# Minibinder design against a Sphingomonas GIN domain protein

The target is the putative auto-transporter adhesin head GIN domain-containing protein from Sphingomonas.

Target sequence: MRYLLAPLLLLLSSPAFAQPSTASRTESVGSFDRVRVEGPFEVRVTIGSPRATITGDPRATQAVAVRVDGTTLSVRKGAGGWGEQPRGEQGRGAGPIVVTLSTPGLTSASVAAGGRLTIAKMRGMRVDVTVSGNGSLSVAAADTDQLNATLIGTGKMTLAGRAARARLVTSGPGAIDASGLAVNDLTVHLDGVGETKAAARYTAQVTNSGLGTVTVTGAAKCRVDAAAGGPVVCGKDGAPS

Starting binder sequence: SIDDLSPAGREAMRELIRAWRAGAGLEEIVELIEQFARDHGLEDDADFIMDVFNDFMYLMFDDEALDDFLRQ

A model of the two together, with the target as the first chain:
């Protein structure tokens, strides 16, 4: 009889611990081709029929408002405000909220007040993306004639895919990483101490008004204005100017 | 697009162009759009806010589009 091994194995076999409670609501929404995130929410956008899914702690998910106004879907604080004070469960009840959106096409996206926006695909003749403040925005696959990216403040933007023309504008210490974006004709404006990484095939125009860093890879013919002395690397050999 | 701006959107755009030419930074431009929206009861109109900002950025970096806008 080997009963001494059975009690030890039972003590080592952990029963399923109580999992944190999560809820998921899926709703059809009106058609939208623009997304605006205002507040510290995680939002993910994929291709599909117009739909919104809010996942997280049931109490916290009620503090998030998702609305379509015109052709813009907005994600922001609900009527009860963000950070409803749970009684005695502050750390557990404040688990992350994720808003998952789908749309057939997205041409504009903006993030303000600390949001995190992840977009699988953006497509159209003109694509506009903006981060204002300390949030982040990423686009995994852009496909457009003209991409306009604006970063104001301390946040981060990551862009990949292709654009015939791209304009990247940064004001402040934030960073745009567009090294995965295949661009024919690139324009960069950097004002502040931030960083811009990009690639260009045919032409690149770079204006660096501060002490930040601009790096443009690829074979493009470069024109550089860096009057304040901020470093610019542009051209096939990676040599300045 | 710029051609699709409402009359309020066009009025906002002219104020933004004046402020930019007077040396306003982009953070100030964002604040001006928000204030214009509040003053005109448009603070909850996400299309207005996005259209005006996106078209402003397009105008400031496209000399032909800017010239066309100013001729109207």
């Amino acid at each position: 009889m080997r009963y001494l091994l059975a009690p030890l194995l039972l003590l080592l076999s952990s029963p399923a611990f109580a999992q944190p409670s999560t809820a998921s609501r899926t709703e059809s929404v009106g058609s939208f081709d623009r997304v605006r995130v205002e507040g510290p929410f995680e939002v993910r956008v994929t291709i599909g029929s117009p739909r919104a899914t809010i996942t997280g702690d049931p109490r916290a998910t009620q503090a998030v408002a998702v609305r379509v106004d015109g052709t813009t879907l907005s994600v922001r604080k609900g009527a009860g405000g963000w950070g409803e004070q749970p009684r005695g469960e502050q750390g557990r009840g404040a688990g992350p909220i994720v808003v998952t959106l789908s749309t057939p096409g997205l041409t504009s996206a903006s993030v303000a007040a600390g949001g995190r926006l992840t977009i699988a695909k953006m497509r159209g003749m003109r694509v506009d993306v903006t981060v204002s403040g300390n949030g982040s925005l990423s686009v995994a696959a852009a496909d457009t004639d003209q991409l306009n990216a604006t970063l104001i403040g301390t946040g981060k933007m990551t862009l990949a895919g292709r654009a015939a023309r791209a304009r990247l504008v940064t004001s402040g210490p934030g960073a745009i990483d567009a090294s995965g974006l295949a661009v024919n004709d690139l324009t960069v404006h950097l004002d502040g101490v931030g960083e811009t990484k990009a690639a260009a095939r045919y032409t690149a125009q770079v204006t660096n008004s501060g002490l930040g860093t601009v790096t443009v890879t690829g074979a493009a013919k470069c024109r550089v204005d860096a009057a304040a002395g901020g470093p610019v690397v542009c051209g096939k050999d990676g040599a300045p100017s | 697009s710029i051609d699709d701006l409402s009359p309020a959107g066009r009025e906002a755009m002219r104020e933004l162009i004046r402020a930019w030419r007077a040396g306003a930074g982009l953070e100030e431009i964002v604040e001006l759009i928000e204030q214009f929206a509040r003053d005109h009861g448009l603070e909850d109109d996400a299309d207005f806010i996005m259209d005006v900002f996106n078209d402003f950025m397009y105008l400031m970096f496209d000399d032909e589009a800017l010239d066309d806008f100013l001729r109207q």

All structures and effects on binding described here come from computation, and none has been measured.

## Round 1: Leu26→Phe

Leu26, on the binder's helix 2, rests against target Ile152 and Ser171. Replacing it with phenylalanine is predicted to impair binding severely. No reliable bound arrangement emerges, perhaps because the ring fits poorly in leucine's space.

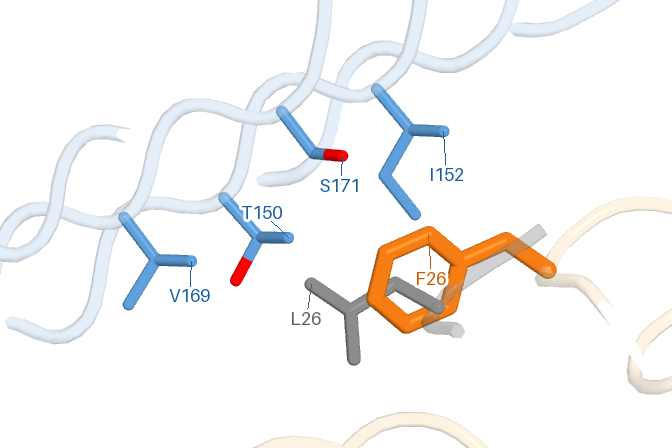
Leu26→Phe, with the old side chain in gray, the new one in orange and target Thr150, Ile152, Val169 and Ser171 in blue. The close-ups each come from a single predicted structure, whose polar contacts are dashed; the text goes by what most predictions agree on, which may be fewer bonds.

## Round 2: Ala46→His + Met50→Tyr

On binder helix 3, Ala46 touches target Thr72, while Met50 lies among target Arg34, Val35, Arg36, Thr72, Ser108 and Ala109. The pair is computed to be highly unfavorable. The binder cannot be placed with confidence. Rigid rings may crowd this surface, though either replacement could be responsible.

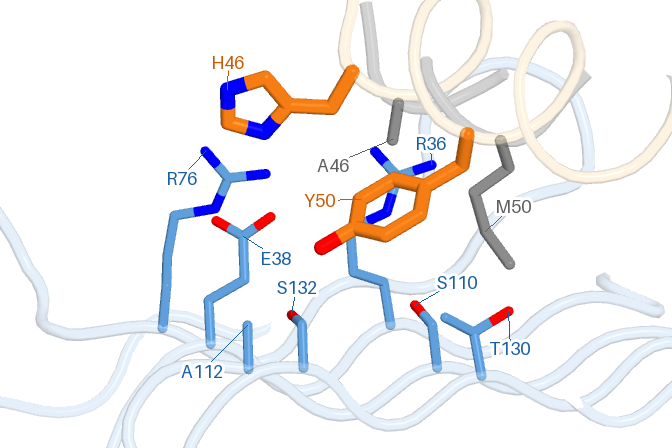
Ala46→His + Met50→Tyr, with target residues including Arg36, Glu38, Arg76 and Ser110.

## Round 3: Glu27→Ala + Met57→Phe

Binder Glu27, on helix 2, contacts target Ile152, and Met57, on helix 3, contacts target Thr150 and Val169. The modelled interface improves, and both replacements are carried forward.

Ala27 only grazes Ile152, while Phe57 lies against Thr150 and Ile152 and makes a backbone hydrogen bond to target Arg167, as binder Tyr58 now does too. Binder Met50 trades target Val35 and Thr72 for Ser110, and binder Phe53 leaves target Thr130. The new ring plausibly covers nonpolar strand surface well, but its effect cannot be separated from that of removing the glutamate.

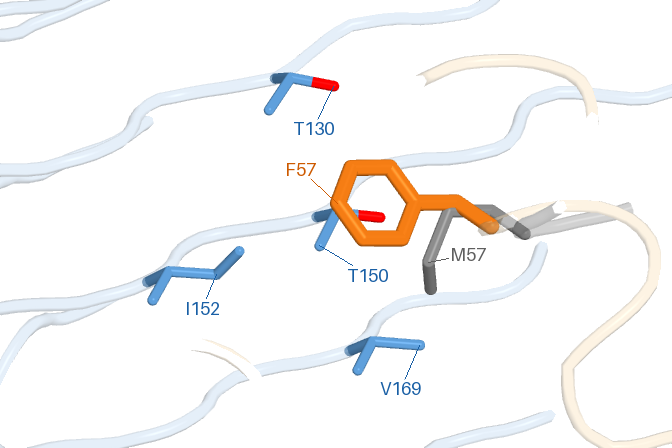
Met57→Phe beside target Thr130, Thr150, Ile152 and Val169.

## Round 4: Glu34→Lys + Phe53→Tyr

Binder Glu34 (helix 2) and Phe53 (helix 3) each brush target Arg36. Together the replacements are predicted to be very damaging. The model finds no dependable placement for the binder. Lysine could be repelled by Arg36, or the tyrosine hydroxyl could be hard to accommodate.

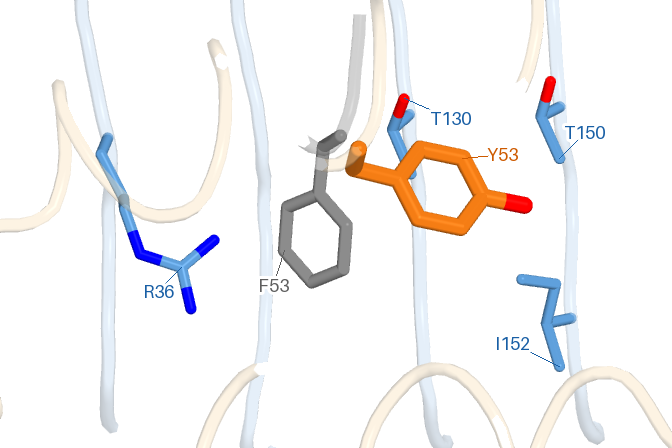
Phe53→Tyr, laid onto the earlier design's pose, with target Arg36, Thr130, Thr150 and Ile152.

## Round 5: Ala27→Arg + Glu34→Pro

On binder helix 2, Ala27 lightly touches target Ile152, and Glu34 just reaches target Arg36. This combination is predicted to be harmful. Arg27 still only skims Ile152, and Pro34 has no lasting target contact. Binder Met50 regains target Thr72, and binder Ala46 gains a backbone hydrogen bond to target Asp69, but binder Asp45 also comes near that acid. Charge repulsion, or proline's disturbance of the helix, may outweigh the gains.

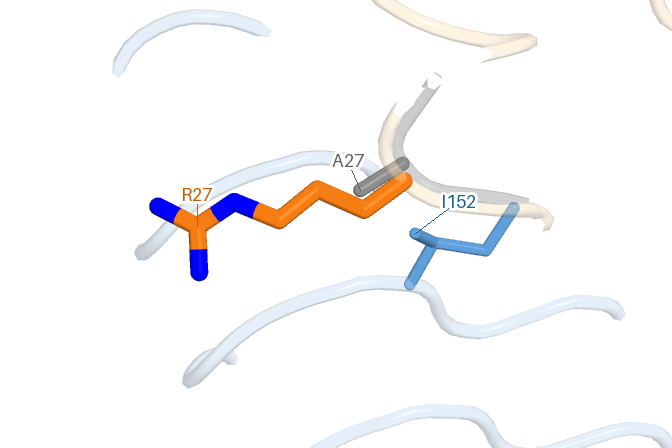
Ala27→Arg next to target Ile152.

## Round 6: Leu26→Met + Glu43→Arg

Binder Leu26 sits on target Ile152 and Ser171, and Glu43, in a binder loop, makes marginal contact with target Arg76. Predicted binding is greatly impaired. With the bound arrangement uncertain, there are no contacts to explain why. Methionine lacks leucine's branched shape, and the new arginine might repel Arg76.

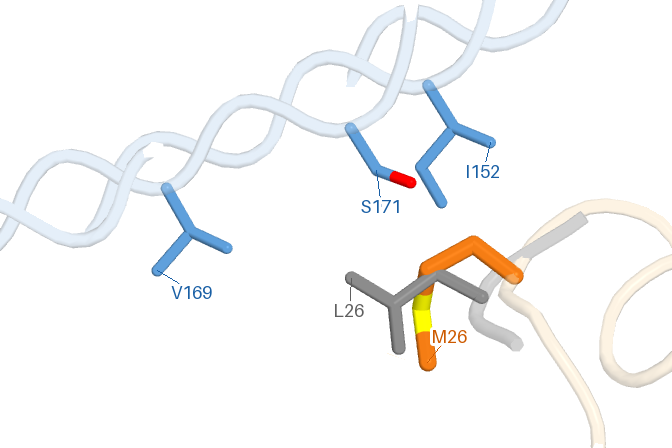
Leu26→Met, superimposed on the earlier design's pose, with target Ile152, Val169 and Ser171.

## Round 7: Ile49→Leu + Tyr58→Ile

On binder helix 3, Ile49 leans on target Arg36, while Tyr58 lies against target Arg126 and has a backbone hydrogen bond to Arg167. The modelled interface deteriorates sharply.

Leu49 keeps the Arg36 contact, but Ile58 hardly reaches Arg126 and lacks the bond to Arg167. Binder Asn54 and Phe57 also lose their backbone hydrogen bonds to these two arginines, although binder Phe53 regains target Thr130. The pattern suggests that tyrosine's broad ring helps position the arginines, but neither replacement is tested alone.

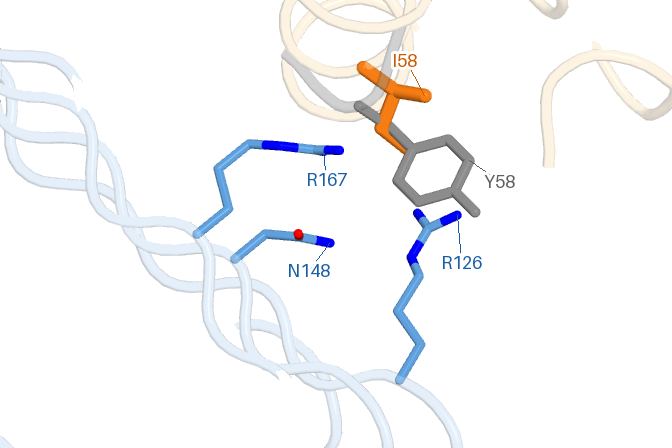
Tyr58→Ile with target Arg126, Asn148 and Arg167.

## Round 8: Phe61→Leu

Phe61, in the binder loop after helix 3, rests on target His189. Leucine here is computed to be strongly unfavorable. The complex can no longer be modelled reliably. Since this is the only replacement, a reasonable inference is that the histidine is better matched by a flat ring than by a shorter aliphatic group.

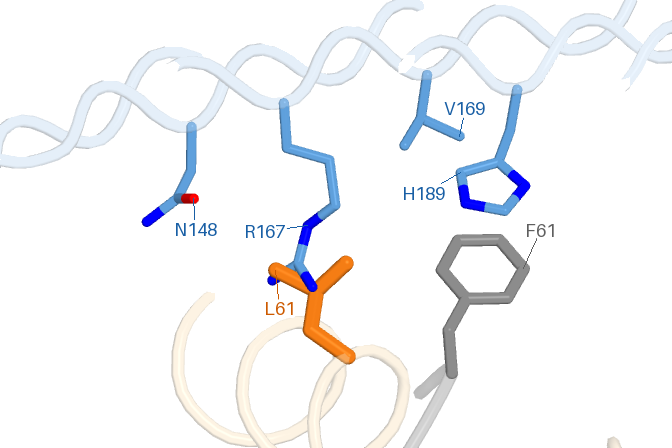
Phe61→Leu, laid onto the earlier design's pose, with target Asn148, Arg167, Val169 and His189.

## Round 9: Asp47→Asn + Phe61→Leu

Asp47, on binder helix 3, forms a salt bridge with target Arg34. It also touches target Asp69 and Gly70 and hydrogen-bonds to Thr72 and to the backbone of Thr71 and Thr72. Binder Phe61 contacts target His189. The two replacements are predicted to be very harmful.

No trustworthy pose results. Asparagine would give up the charge needed for the salt bridge, but Phe61→Leu already has a large effect alone, so the cost at position 47 is unknown.

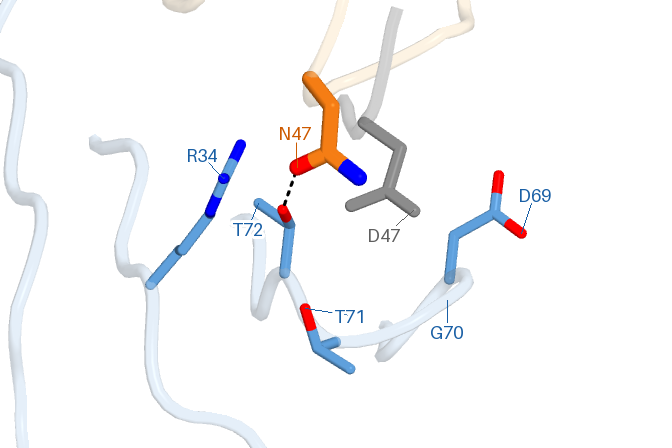
Asp47→Asn with target Arg34, Asp69, Gly70, Thr71 and Thr72.

## Round 10: Ala27→Leu + Met50→Trp

Binder Ala27 grazes target Ile152, and binder Met50 nestles among target Arg34, Arg36, Ser108, Ala109 and Ser110. The pair is predicted to impair binding drastically. The binder's position becomes uncertain. As in round 2, an aromatic group may be too bulky for the space that flexible methionine fills, though both rounds include a second replacement.

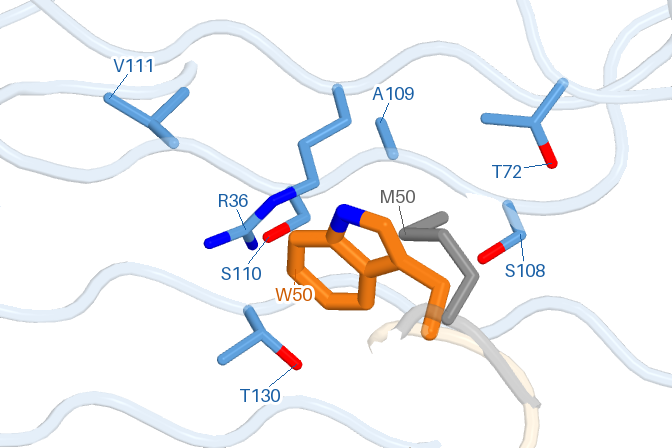
Met50→Trp, overlaid on the earlier design's pose, with target residues including Arg36, Ser108, Ala109 and Ser110.

## Round 11: Leu26→Phe

The replacement from round 1 is now made in the best design so far, which carries Ala27 and Phe57 and whose Leu26 still meets target Ile152 and Ser171. It is computed to be unfavorable.

Phe26 keeps both contacts and adds target Val169 and Asp191. Binder Phe53 and Tyr58 pick up target Thr130 and Asn148, respectively, but Phe57 loses its backbone hydrogen bond to target Arg167. The ring may shift how the binder sits, so touching more of the target need not mean a better fit.

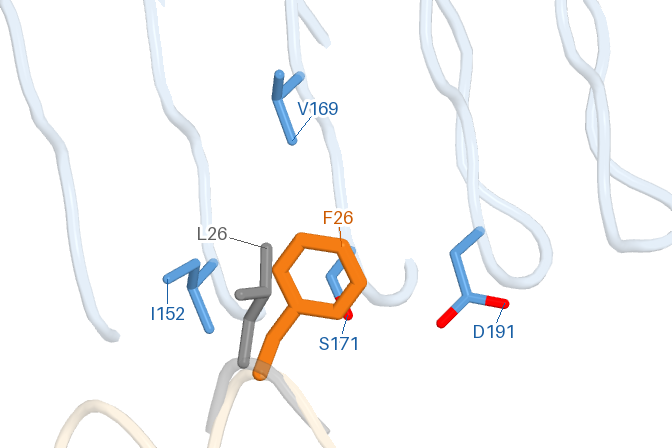
Leu26→Phe with target Ile152, Val169, Ser171 and Asp191.

## Round 12: Asn54→Arg

Asn54, on binder helix 3, hydrogen-bonds to target Ser108, has a backbone hydrogen bond to Arg126 and touches Asp128. Arginine is predicted to be severely damaging. No convincing complex is obtained. Although it could in principle pair with Asp128, arginine is probably too long for this spot and may be repelled by Arg126.

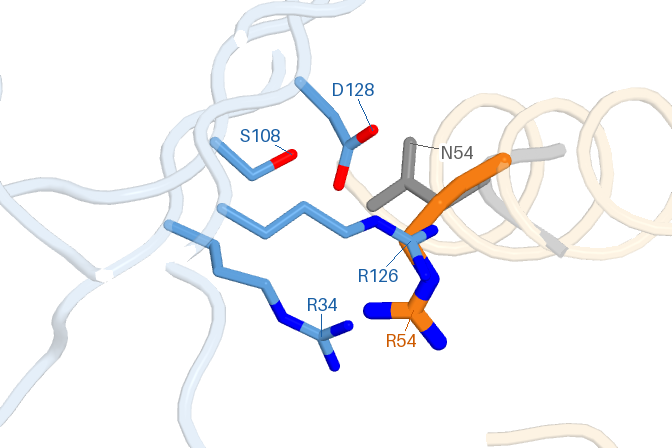
Asn54→Arg, laid onto the earlier design's pose, with target Arg34, Ser108, Arg126 and Asp128.

## Round 13: Glu31→Gln + Asp55→Glu

Binder Glu31, on helix 2, has no persistent target contact, and Asp55, on helix 3, only just meets target Arg126. The pair is predicted to be helpful and joins the best design so far.

Gln31 and Glu55 engage the target no more than their predecessors, while binder Phe57 gains target Thr130. Glutamate's longer reach toward Arg126 might matter, but the contacts do not clearly explain the result.

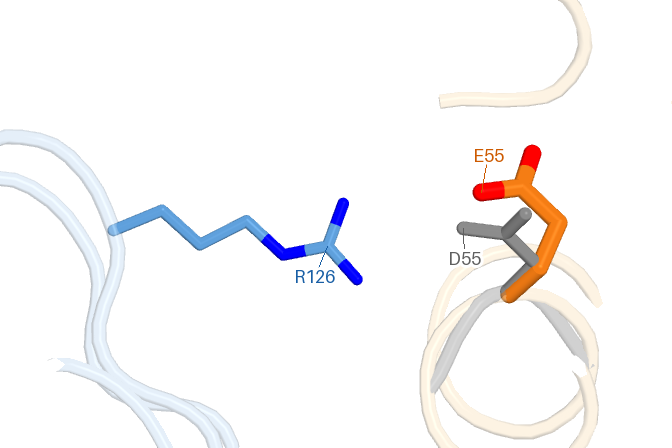
Asp55→Glu near target Arg126.

## Round 14: Phe53→Arg

Phe53, on binder helix 3, makes only glancing contact with target Arg36 and Ser110. Arginine is predicted to be advantageous, and it is kept.

Arg53 hydrogen-bonds to Ser110 and lies against target Thr130, which binder Phe57 gives up. Binder Glu55 now forms a salt bridge with target Arg126. These polar gains apparently outweigh the like charges brought together: Arg53 near target Arg36, and binder Glu34 near target Glu38.

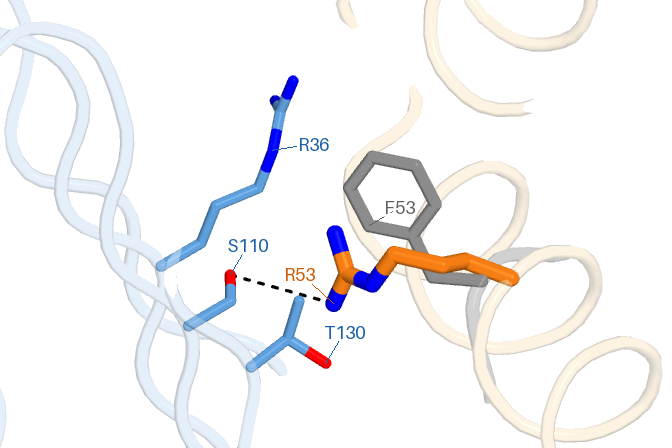
Phe53→Arg with target Arg36, Ser110 and Thr130.

## Round 15: Leu26→Trp + Phe61→Leu

Binder Leu26 contacts target Ile152 and Ser171, and binder Phe61 now covers target Val169 and His189. With both replaced, the modelled interface deteriorates greatly.

Trp26 adds Val169 to the old contacts, but Leu61 retains only His189, and binder Met60 also loses Val169. Thinner packing at this end may be the cause, though earlier rounds disfavor both a ring at 26 and leucine at 61.

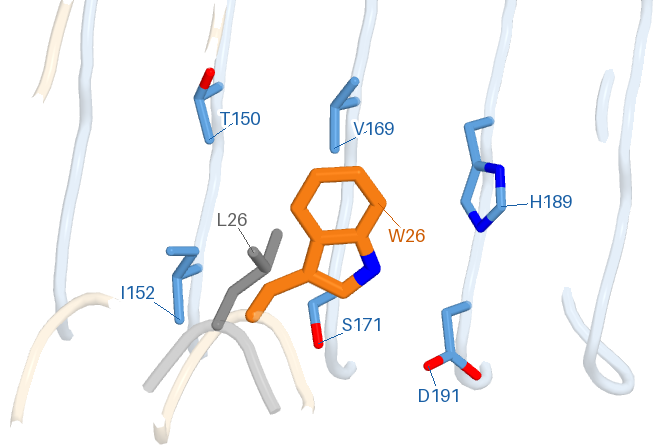
Leu26→Trp with target residues including Ile152, Val169, Ser171 and His189.

## The overall best design

The best design is that of round 14, carrying Glu27→Ala + Glu31→Gln + Phe53→Arg + Asp55→Glu + Met57→Phe. Together these are predicted to improve binding greatly over the start, and the interface is modelled with confidence.

Final binder sequence: SIDDLSPAGREAMRELIRAWRAGAGLAEIVQLIEQFARDHGLEDDADFIMDVRNEFFYLMFDDEALDDFLRQ

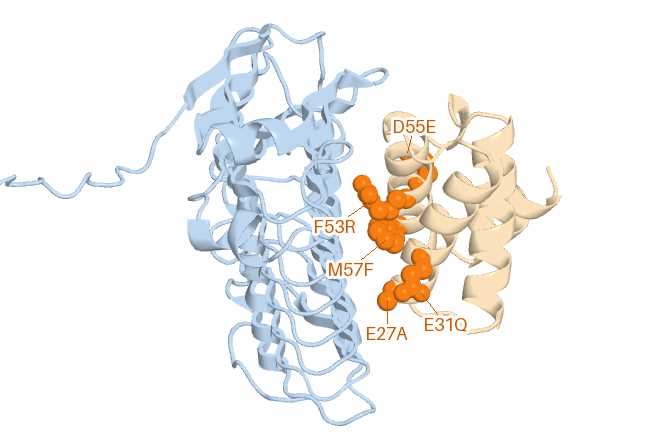
The final complex, with the target in pale blue, the binder in pale orange and side chains that differ from the start as orange spheres.

## What this target wants from a binder

The predictions favor a helix lying on the target's strands and meeting their arginines with acids. Binder Asp47 and Asp51 pair with target Arg34, Glu55 with target Arg126, and Asp44, in the preceding loop, with target Arg76. Asp47 also hydrogen-bonds to target Thr71 and Thr72. The target's serines appear to suit polar partners: compact Asn54 for Ser108, and Arg53, in preference to phenylalanine, for Ser110.

For packing, the favored binder has Ile49 and flexible Met50 by target Arg36, Leu26 and Phe57 on target Ile152, Tyr58 against target Arg126, and Phe61 over target Val169 and His189.

Single replacements argue against phenylalanine at binder position 26, arginine at 54 and leucine at 61. Less directly, paired replacements suggest avoiding bulky rings at 50, loss of the ring at 58, and proline or lysine at 34.